# Mutating a minibinder against a Pseudanabaena opioid growth factor receptor-related protein

Target sequence: MNALLSFYRGESANPEGRKLEDIWIWQRDRLENVHNYIQWLFPLPEPSKFSANAPILDESVIAAFLADKELRKNLYRSFKLLLDFYGLQCVTSQELGVQITKAANFDSRRQYWLRPMNHNHLRITRILRSLSLLGLKAYAKAFLACLQELYRENPKAIDPKTMEFWTKAV

Starting binder sequence: MIKNISEKKANELVGEWSTDLLKLFYDAFDGIADDEDFEAFLRVIRYAIKHGYTLEEVKELFKAGILLKKKK

Co-folded model of the target and the binder:
């Protein structure tokens, strides 16, 4: 049994003893201050230099996510958690498809991430890339479009190099 | 060289240097970086700034691997 699949099905904890559903109910402070959960929520194929026990996304896991709607629903739930942390929300309609917009808490939440030299910019790159690989590319594109609008509105908060990496991640 | 720069001034310098620091960070980590790597990088940069290092001195120390060793 692949550890990442078992975790994302809610069947087992990660090496830190955290189950997927337990992370989904974490509050803002814990999401910001704990650093070694994001690699389990949004896995990538590249190894991490400093995160012990970070999972590696391989072709078999990618294929499983692409074939299994329940895995993709769980990934979306993780994405919704981080959108809420950033003060953003996902809106879906028949006319416009998937869009990411500012949520009611945006003005309160932006101070934690929408500013220069912030570690959340690297988490966002990871989120965009993981969504793109695991069958939620439409959501990654919508998130990137929202980030591009925020960049235009707040050009000093996001470095052009950061926007370059976010664009390439999709 | 001023060795004891205030926290406020150190934060201002990190902001002024942001493009150079991001370039330095991404070059050193080959795009395989996590938020933990970035936080460790920033801690070392702020330490160097507080001790009066210039941006060029920070770039040289980072290239030599000295700043990365202090993470551990």
């Amino acid at each position: 049994m692949n550890a990442l699949l078992s975790f994302y099905r809610g069947e087992s904890a990660n090496p830190e003893g955290r189950k997927l559903e337990d992370i989904w109910i974490w509050q803002r402070d814990r999401l910001e201050n704990v650093h070694n959960y994001i690699q389990w929520l949004f896995p990538l194929p590249e190894p991490s230099k400093f995160s012990a026990n970070a999972p590696i996304l391989d072709e078999s896991v990618i294929a499983a996510f692409l074939a299994d709607k329940e895995l993709r629903k769980n990934l979306y739930r993780s994405f919704k958690l981080l959108l809420d942390f950033y003060g953003l929300q996902c809106v879906t309609s028949q006319e416009l498809g998937v869009q990411i917009t500012k949520a009611a808490n945006f003005d309160s939440r932006r101070q934690y991430w929408l500013r220069p030299m912030n570690h959340n910019h690297l988490r966002i790159t990871r989120i965009l890339r993981s969504l793109s690989l695991l069958g939620l590319k439409a959501y990654a594109k919508a998130f990137l479009a929202c980030l591009q609008e925020l960049y235009r509105e707040n050009p000093k908060a996001i470095d052009p190099k950061t926007m370059e990496f976010w664009t390439k991640a999709v | 060289m001023i060795k004891n720069i205030s926290e406020k001034k150190a934060n201002e310098l990190v902001g002024e240097w942001s493009t150079d620091l991001l370039k330095l960070f991404y070059d050193a980590f080959d795009g395989i970086a996590d938020d933990e790597d970035f936080e460790a990088f920033l801690r070392v940069i702020r330490y160097a700034i507080k001790h009066g290092y210039t941006l060029e001195e920070v770039k040289e120390l980072f290239k030599a691997g000295i700043l990365l060793k202090k993470k551990k």

The target was an opioid growth factor receptor-related protein from Pseudanabaena, possibly a single domain of it, and the minibinder had 72 residues. The site on the target combined nonpolar residues (Phe50, Pro116, Met117, Leu122, Phe165) with polar ones (His35, Gln39, Ser48, Ser51, His119, Asp159) and basic ones (Lys49, Arg123, Arg126, Arg129, Lys161).

All structures and binding effects came from a predictive model's assessment of the interface, and none was measured. Each mutant was made from the best design so far, the incumbent, and compared with it. Mutations always refer to the binder.

## 1. Asp37Met/Ile66Val

Asp37Met/Ile66Val was favored by the calculation and became the incumbent. The starting design could not be placed reliably on the target, so there were no earlier contacts to compare. In the mutant, Met37 in the binder's second helix lay against target Phe50, while loop residue Val66 made no lasting contact. Methionine suits an aromatic neighbor, but the two mutations were not separated here.

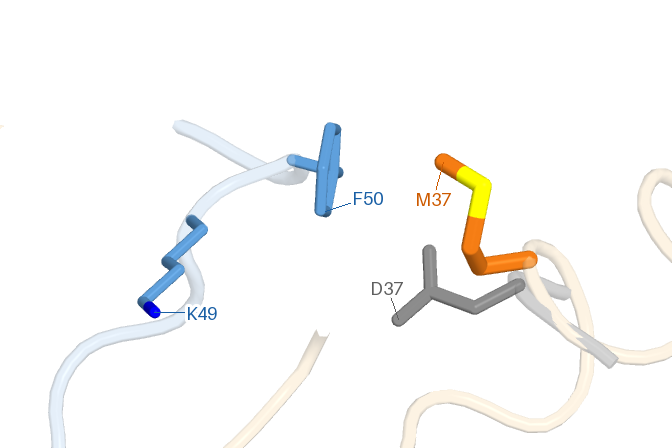
Asp37Met beside target Lys49 and Phe50, with the old side chain in gray, the new one in orange and target residues in blue. Here and below, any dashes link polar atoms that lie close in one sampled model; some don't hold up in repeat predictions, and the text doesn't count them.

## 2. Asp35Glu

Asp35Glu left the modelled interaction essentially unchanged and was not kept. At this position in the second helix, either acid formed a salt bridge with target Arg123, hydrogen bonded to target His35 and rested against target His119. The site apparently had room for the extra methylene.

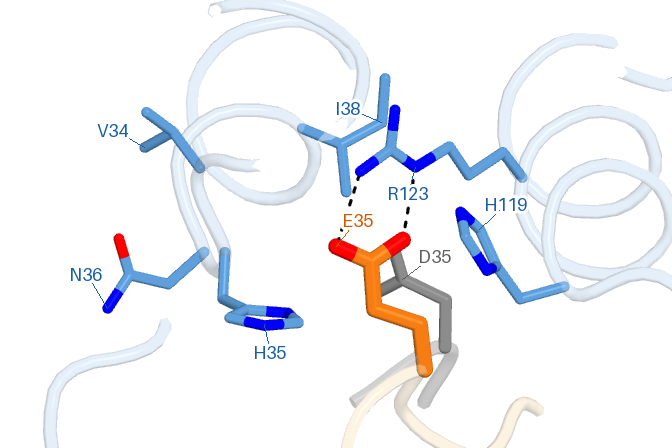
Asp35Glu among target His35, Ile38, His119 and Arg123.

## 3. Asp35Glu/Lys69Ala

The predicted effect of Asp35Glu/Lys69Ala was about neutral, and the incumbent stayed. Binder Glu35 retained the salt bridge to target Arg123 and still touched target His35, though without the hydrogen bond or the contact with target His119. Binder Lys69, in a loop, had only grazed target Phe50, so little was given up when alanine made no stable contact.

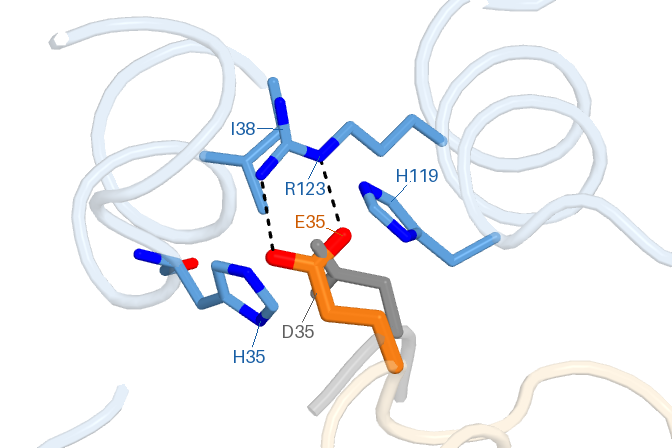
Asp35Glu with target His35, Ile38, His119 and Arg123.

## 4. Val14Ser/Thr19Arg/Tyr26Phe

Val14Ser/Thr19Arg/Tyr26Phe was far less likely to bind, by the model, and was discarded. All three positions lay in the binder's first helix: Val14 had touched target Met117, Thr19 had hydrogen bonded to target Asp159, and Tyr26 had leaned on target Leu122 and Phe165. The mutant had no dependable placement. A polar serine, a bulky arginine or the missing tyrosine hydroxyl could each have contributed.

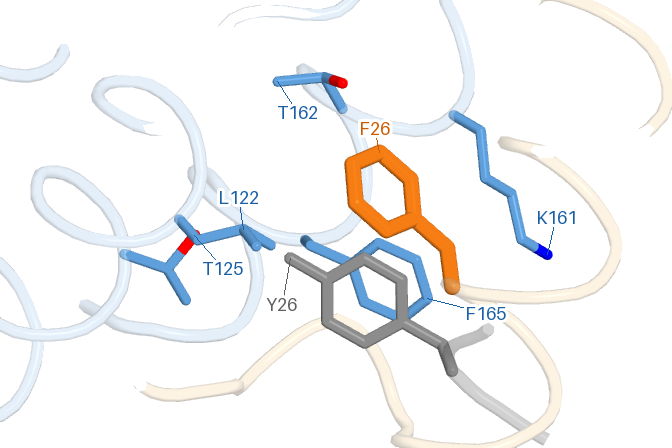
Tyr26Phe near target Leu122, Lys161, Thr162 and Phe165.

## 5. Thr19Arg

Thr19Arg alone was computed to be unfavorable and was dropped. Binder Thr19 had made hydrogen bonds to target Asp159, including through the backbone, and with arginine the binding mode became uncertain. A nearby acid did not make a positive charge useful, perhaps because arginine was too long. The penalty was smaller than the triple mutant's, suggesting that Val14Ser, Tyr26Phe or both had added to it.

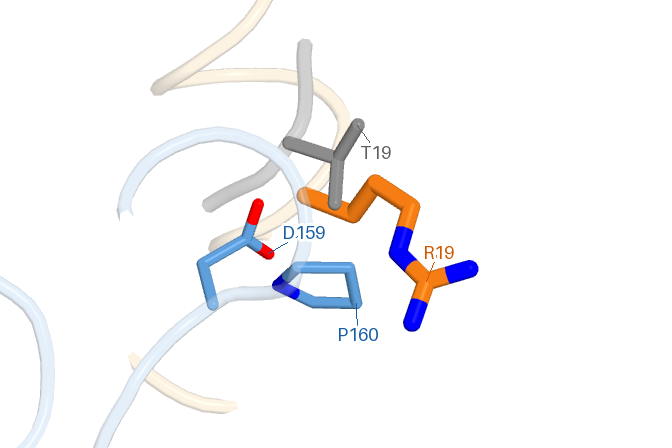
Thr19Arg beside target Asp159 and Pro160.

## 6. Glu39Leu

With Glu39Leu the modelled interaction got stronger, and the mutation was carried forward. Binder Glu39, in the second helix, had touched and hydrogen bonded to target His119. Leucine gave up that bond but lay against both His35 and His119 of the target, whose rings can offer flat faces to a nonpolar side chain. Elsewhere, binder Tyr26 replaced binder Leu22 against target Lys161, and binder Asp30 lost a salt bridge to target Lys49.

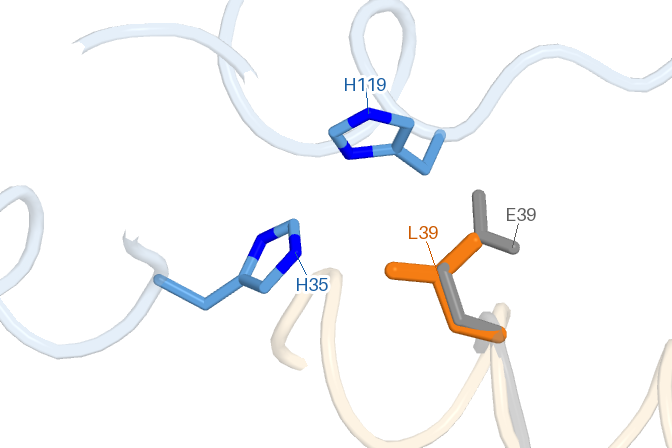
Glu39Leu next to target His35 and His119.

## 7. Glu36Asp/Phe38His

The calculation strongly disfavored Glu36Asp/Phe38His, so the incumbent stood. In the binder's second helix, Glu36 had touched target His35, and Phe38 had nestled among target Met117, Asn118, His119 and Leu122. No reliable complex emerged for the mutant. Putting a smaller, polar ring in that partly nonpolar pocket was a plausible cause, although the shortened acid could not be excluded.

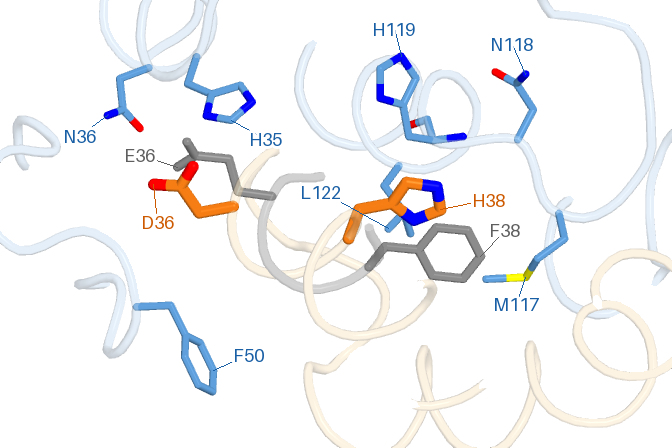
Phe38His and Glu36Asp with target His35, Phe50, Met117, His119 and Leu122.

## 8. Ser18Phe/Asp34Ser/Phe38Met

Ser18Phe/Asp34Ser/Phe38Met had a large negative predicted effect and was rejected. It added bulk where binder Ser18 had met target Met117, removed the loop carboxylate that had hydrogen bonded to target Ser48, and replaced the binder's Phe38 ring with a flexible chain. The model could not settle on a placement, and the loss could not be assigned to any one change.

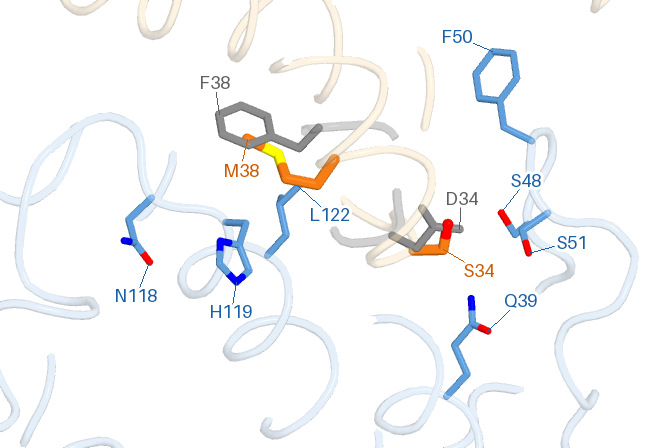
Phe38Met and Asp34Ser with target Gln39, Ser48, His119 and Leu122.

## 9. Asp30Pro/Asp35Glu

Asp30Pro/Asp35Glu was more likely to bind, by the model, and took over as incumbent. Binder Asp30 had only brushed target Phe165, and Pro30 had no persistent contact. Binder Glu35 kept the salt bridge to target Arg123 and the hydrogen bond to target His119, while the hydrogen bond to target His35 passed to binder Glu36. In the binder's loop, Asp34 gained a hydrogen bond to target Ser51 and Ala33 reached target Leu122, although binder Phe25 and Tyr26 lost some packing.

Since Asp35Glu had been neutral earlier, proline may have helped by shaping the loop, but it was never tested alone.

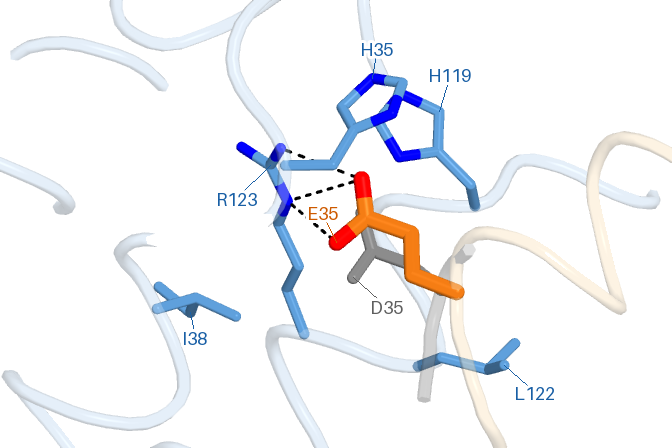
Asp35Glu amid target His35, His119, Leu122 and Arg123.

## 10. Leu21Thr/Glu36Gln

Leu21Thr/Glu36Gln made the modelled interaction much weaker and was set aside. Binder Leu21, in the first helix, had covered part of target Met117, and binder Glu36 had hydrogen bonded to target His35. The mutant's position on the target was uncertain. Threonine offers less nonpolar surface and favors helices less than leucine does, but its share could not be separated from the glutamine's.

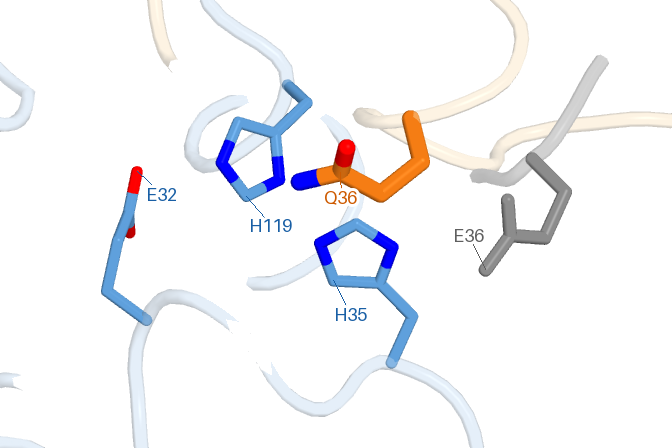
Glu36Gln, with the mutant laid onto the earlier design's pose, near target Glu32, His35 and His119.

## 11. Tyr26Trp/Phe29Met/Leu42Phe

Tyr26Trp/Phe29Met/Leu42Phe was computed to be highly unfavorable and was not retained. Binder Tyr26, Phe29 and Leu42 had rested on target Phe165, Phe50 and Met117, respectively, and the mutant found no convincing arrangement. All the replacements were hydrophobic, which suggested that size and shape mattered at one or more of these positions.

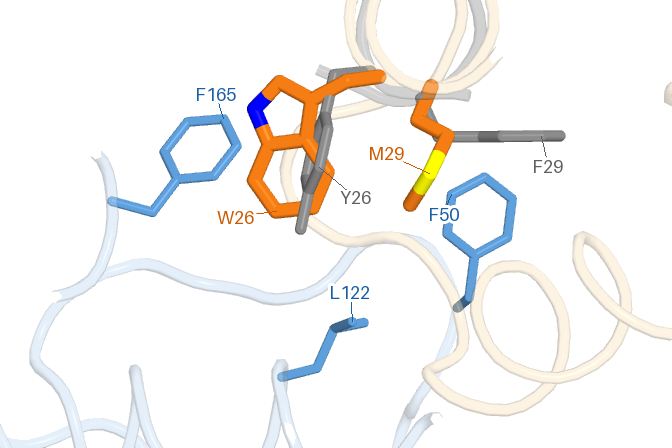
Tyr26Trp and Phe29Met, overlaid on the earlier design's pose, with target Phe50, Leu122 and Phe165.

## 12. Tyr26Leu

The predicted effect of Tyr26Leu was strongly negative, and tyrosine stayed. Leucine still touched target Phe165 and also reached target Lys161, so local contacts did not explain the drop. Farther away, binder Ser18 lost its hydrogen bond to target Asp159, and binder Leu22 and Ile32 came off target Met117 and Leu44, respectively. Tyrosine may have helped seat the first helix and the following loop.

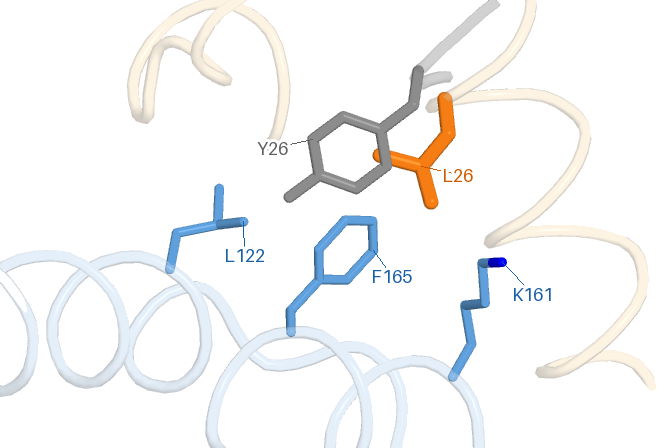
Tyr26Leu near target Leu122, Lys161 and Phe165.

## 13. Ile5Leu/Gly15Leu/Glu36Asn

Ile5Leu/Gly15Leu/Glu36Asn was computed to be favorable, and all three mutations were kept. Binder position 5 had no regular target contact before or after. In the first helix, Leu15 packed against target Pro116, which glycine had scarcely reached. Binder Asn36 hydrogen bonded to the backbone of target His35 and to target Ser51 and touched target Phe50, whereas glutamate had engaged only the histidine.

Binder Asp34 also gained a hydrogen bond to target Gln39, while binder Thr19 lost its bonds to target Asp159, which were evidently dispensable here. The added nonpolar surface and the shorter amide were both plausible contributors.

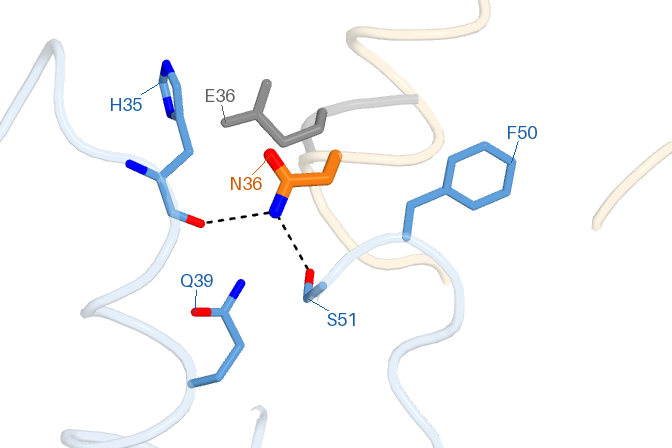
Glu36Asn among target His35, Gln39, Phe50 and Ser51.

## 14. Pro30Val/Asp34Gln

By the model, Pro30Val/Asp34Gln was much less likely to bind, and it was discarded. Binder Pro30 had hardly touched target Phe165, but binder Asp34 had hydrogen bonded to target Gln39 and Ser51, touched target Ser48 and formed a salt bridge with target Arg126. The mutant could not be positioned with confidence. Neutral glutamine cannot make that salt bridge, and losing proline may also have loosened the loop.

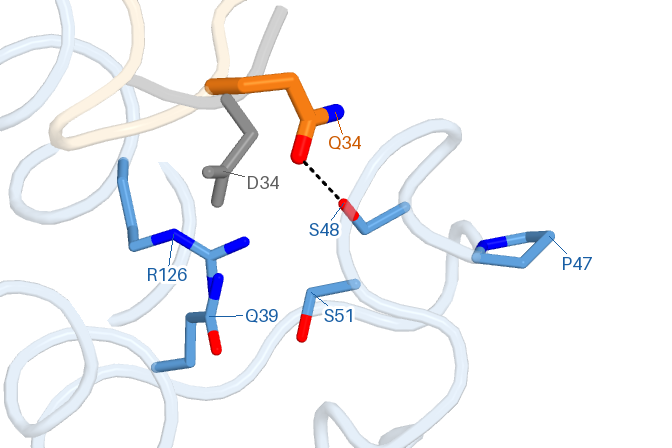
Asp34Gln with target Gln39, Ser48, Ser51 and Arg126.

## 15. Ala33Gly

Ala33Gly was heavily disfavored by the calculation and was not adopted. Both residues only skimmed target Leu122, with glycine also grazing target Arg126, so direct contacts offered little explanation. Binder Asp34 lost its bond to target Gln39, and binder Val14 and Leu21 left target Met117 as binder Leu15 moved onto it. Glycine's flexibility may have unsettled the loop between the helices.

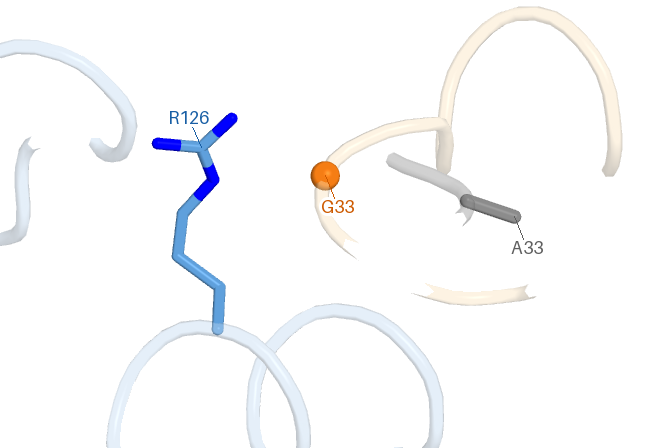
Ala33Gly beside target Arg126, with the old binder laid onto the new pose.

## 16. Leu15Ile/Leu39Asn

With Leu15Ile/Leu39Asn the modelled interaction got far weaker, and the incumbent remained. Binder Ile15 still lay on target Pro116, but binder Asn39 made only glancing contact with target His35 and His119. Binder Asp34 also lost its hold on target Gln39, Ser48 and Ser51, and a restored bond from binder Thr19 to target Asp159 did not compensate. The contacts pointed toward lost packing at position 39, though neither mutation was isolated.

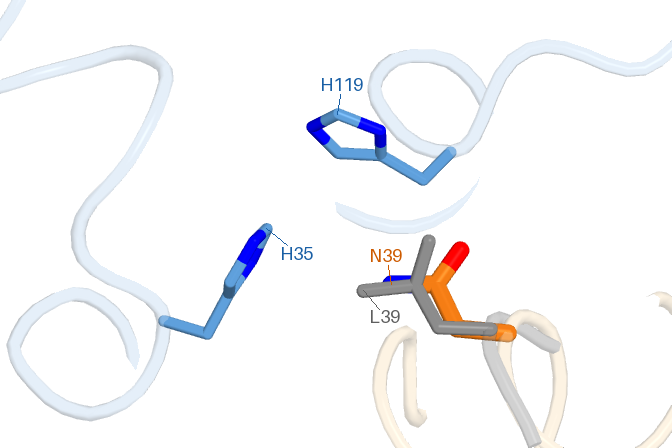
Leu39Asn next to target His35 and His119.

## 17. Met37Asp

Met37Asp had a positive predicted effect and gave a new incumbent. Like methionine, binder Asp37 lay against target Phe50, but it added hydrogen bonds to that residue's backbone and to target Ser48. Binder Phe29 also regained contact with target Phe50.

This restored the starting residue, whose replacement had been part of the first improvement. The intervening mutations may have positioned aspartate to reach its partners, or Ile66Val may have supplied the early gain.

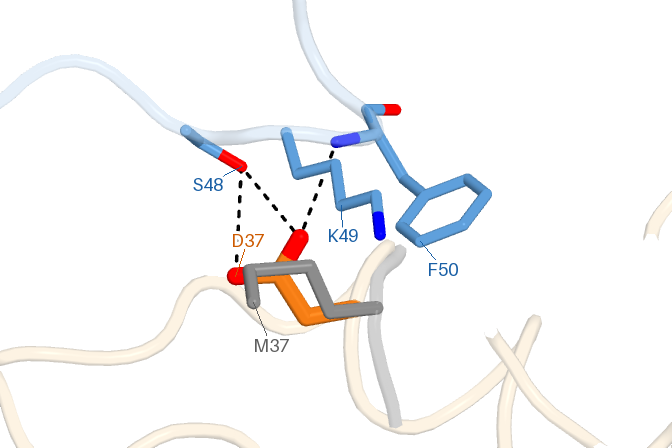
Met37Asp beside target Ser48, Lys49 and Phe50.

## The best design and what the target wanted

Mutant 17 was the best overall, with a confidently predicted interface, and by the model it was far more likely to bind than the start. It carried Ile5Leu/Gly15Leu/Asp30Pro/Asp35Glu/Glu36Asn/Glu39Leu/Ile66Val.

Final binder sequence: MIKNLSEKKANELVLEWSTDLLKLFYDAFPGIADENDFLAFLRVIRYAIKHGYTLEEVKELFKAGVLLKKKK

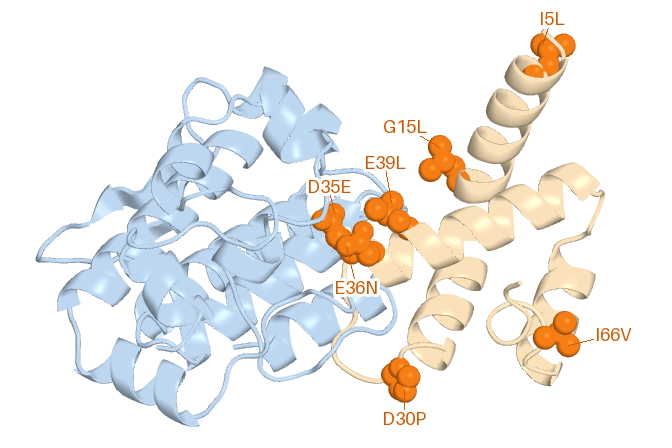
The whole final complex, with the target in pale blue, the binder in pale orange and side chains that differ from the start as orange spheres.

The predictions favored a polar cluster at binder positions 34 to 37. Asp34 paired with target Arg126, and either acid at 35 paired with target Arg123. In the final setting, short hydrogen-bonding side chains, Asn36 and Asp37, suited the target loop from Ser48 to Ser51.

Around that cluster, they favored well-fitted nonpolar surfaces: binder Phe38 among target Met117, His119 and Leu122, binder Leu39 across the target's two histidines, and binder Tyr26 against target Lys161 and Phe165, with a hydrogen bond to target Thr162. The binder's Val14, Leu15, Leu21 and Leu22 covered target Pro116 and Met117.

As single mutations, the predictions disfavored arginine at binder position 19, leucine at 26 and glycine at 33. Combined mutants also argued, less directly, against removing the charge at 34, replacing the phenyl ring at 38, or making positions 14, 21 and 39 polar.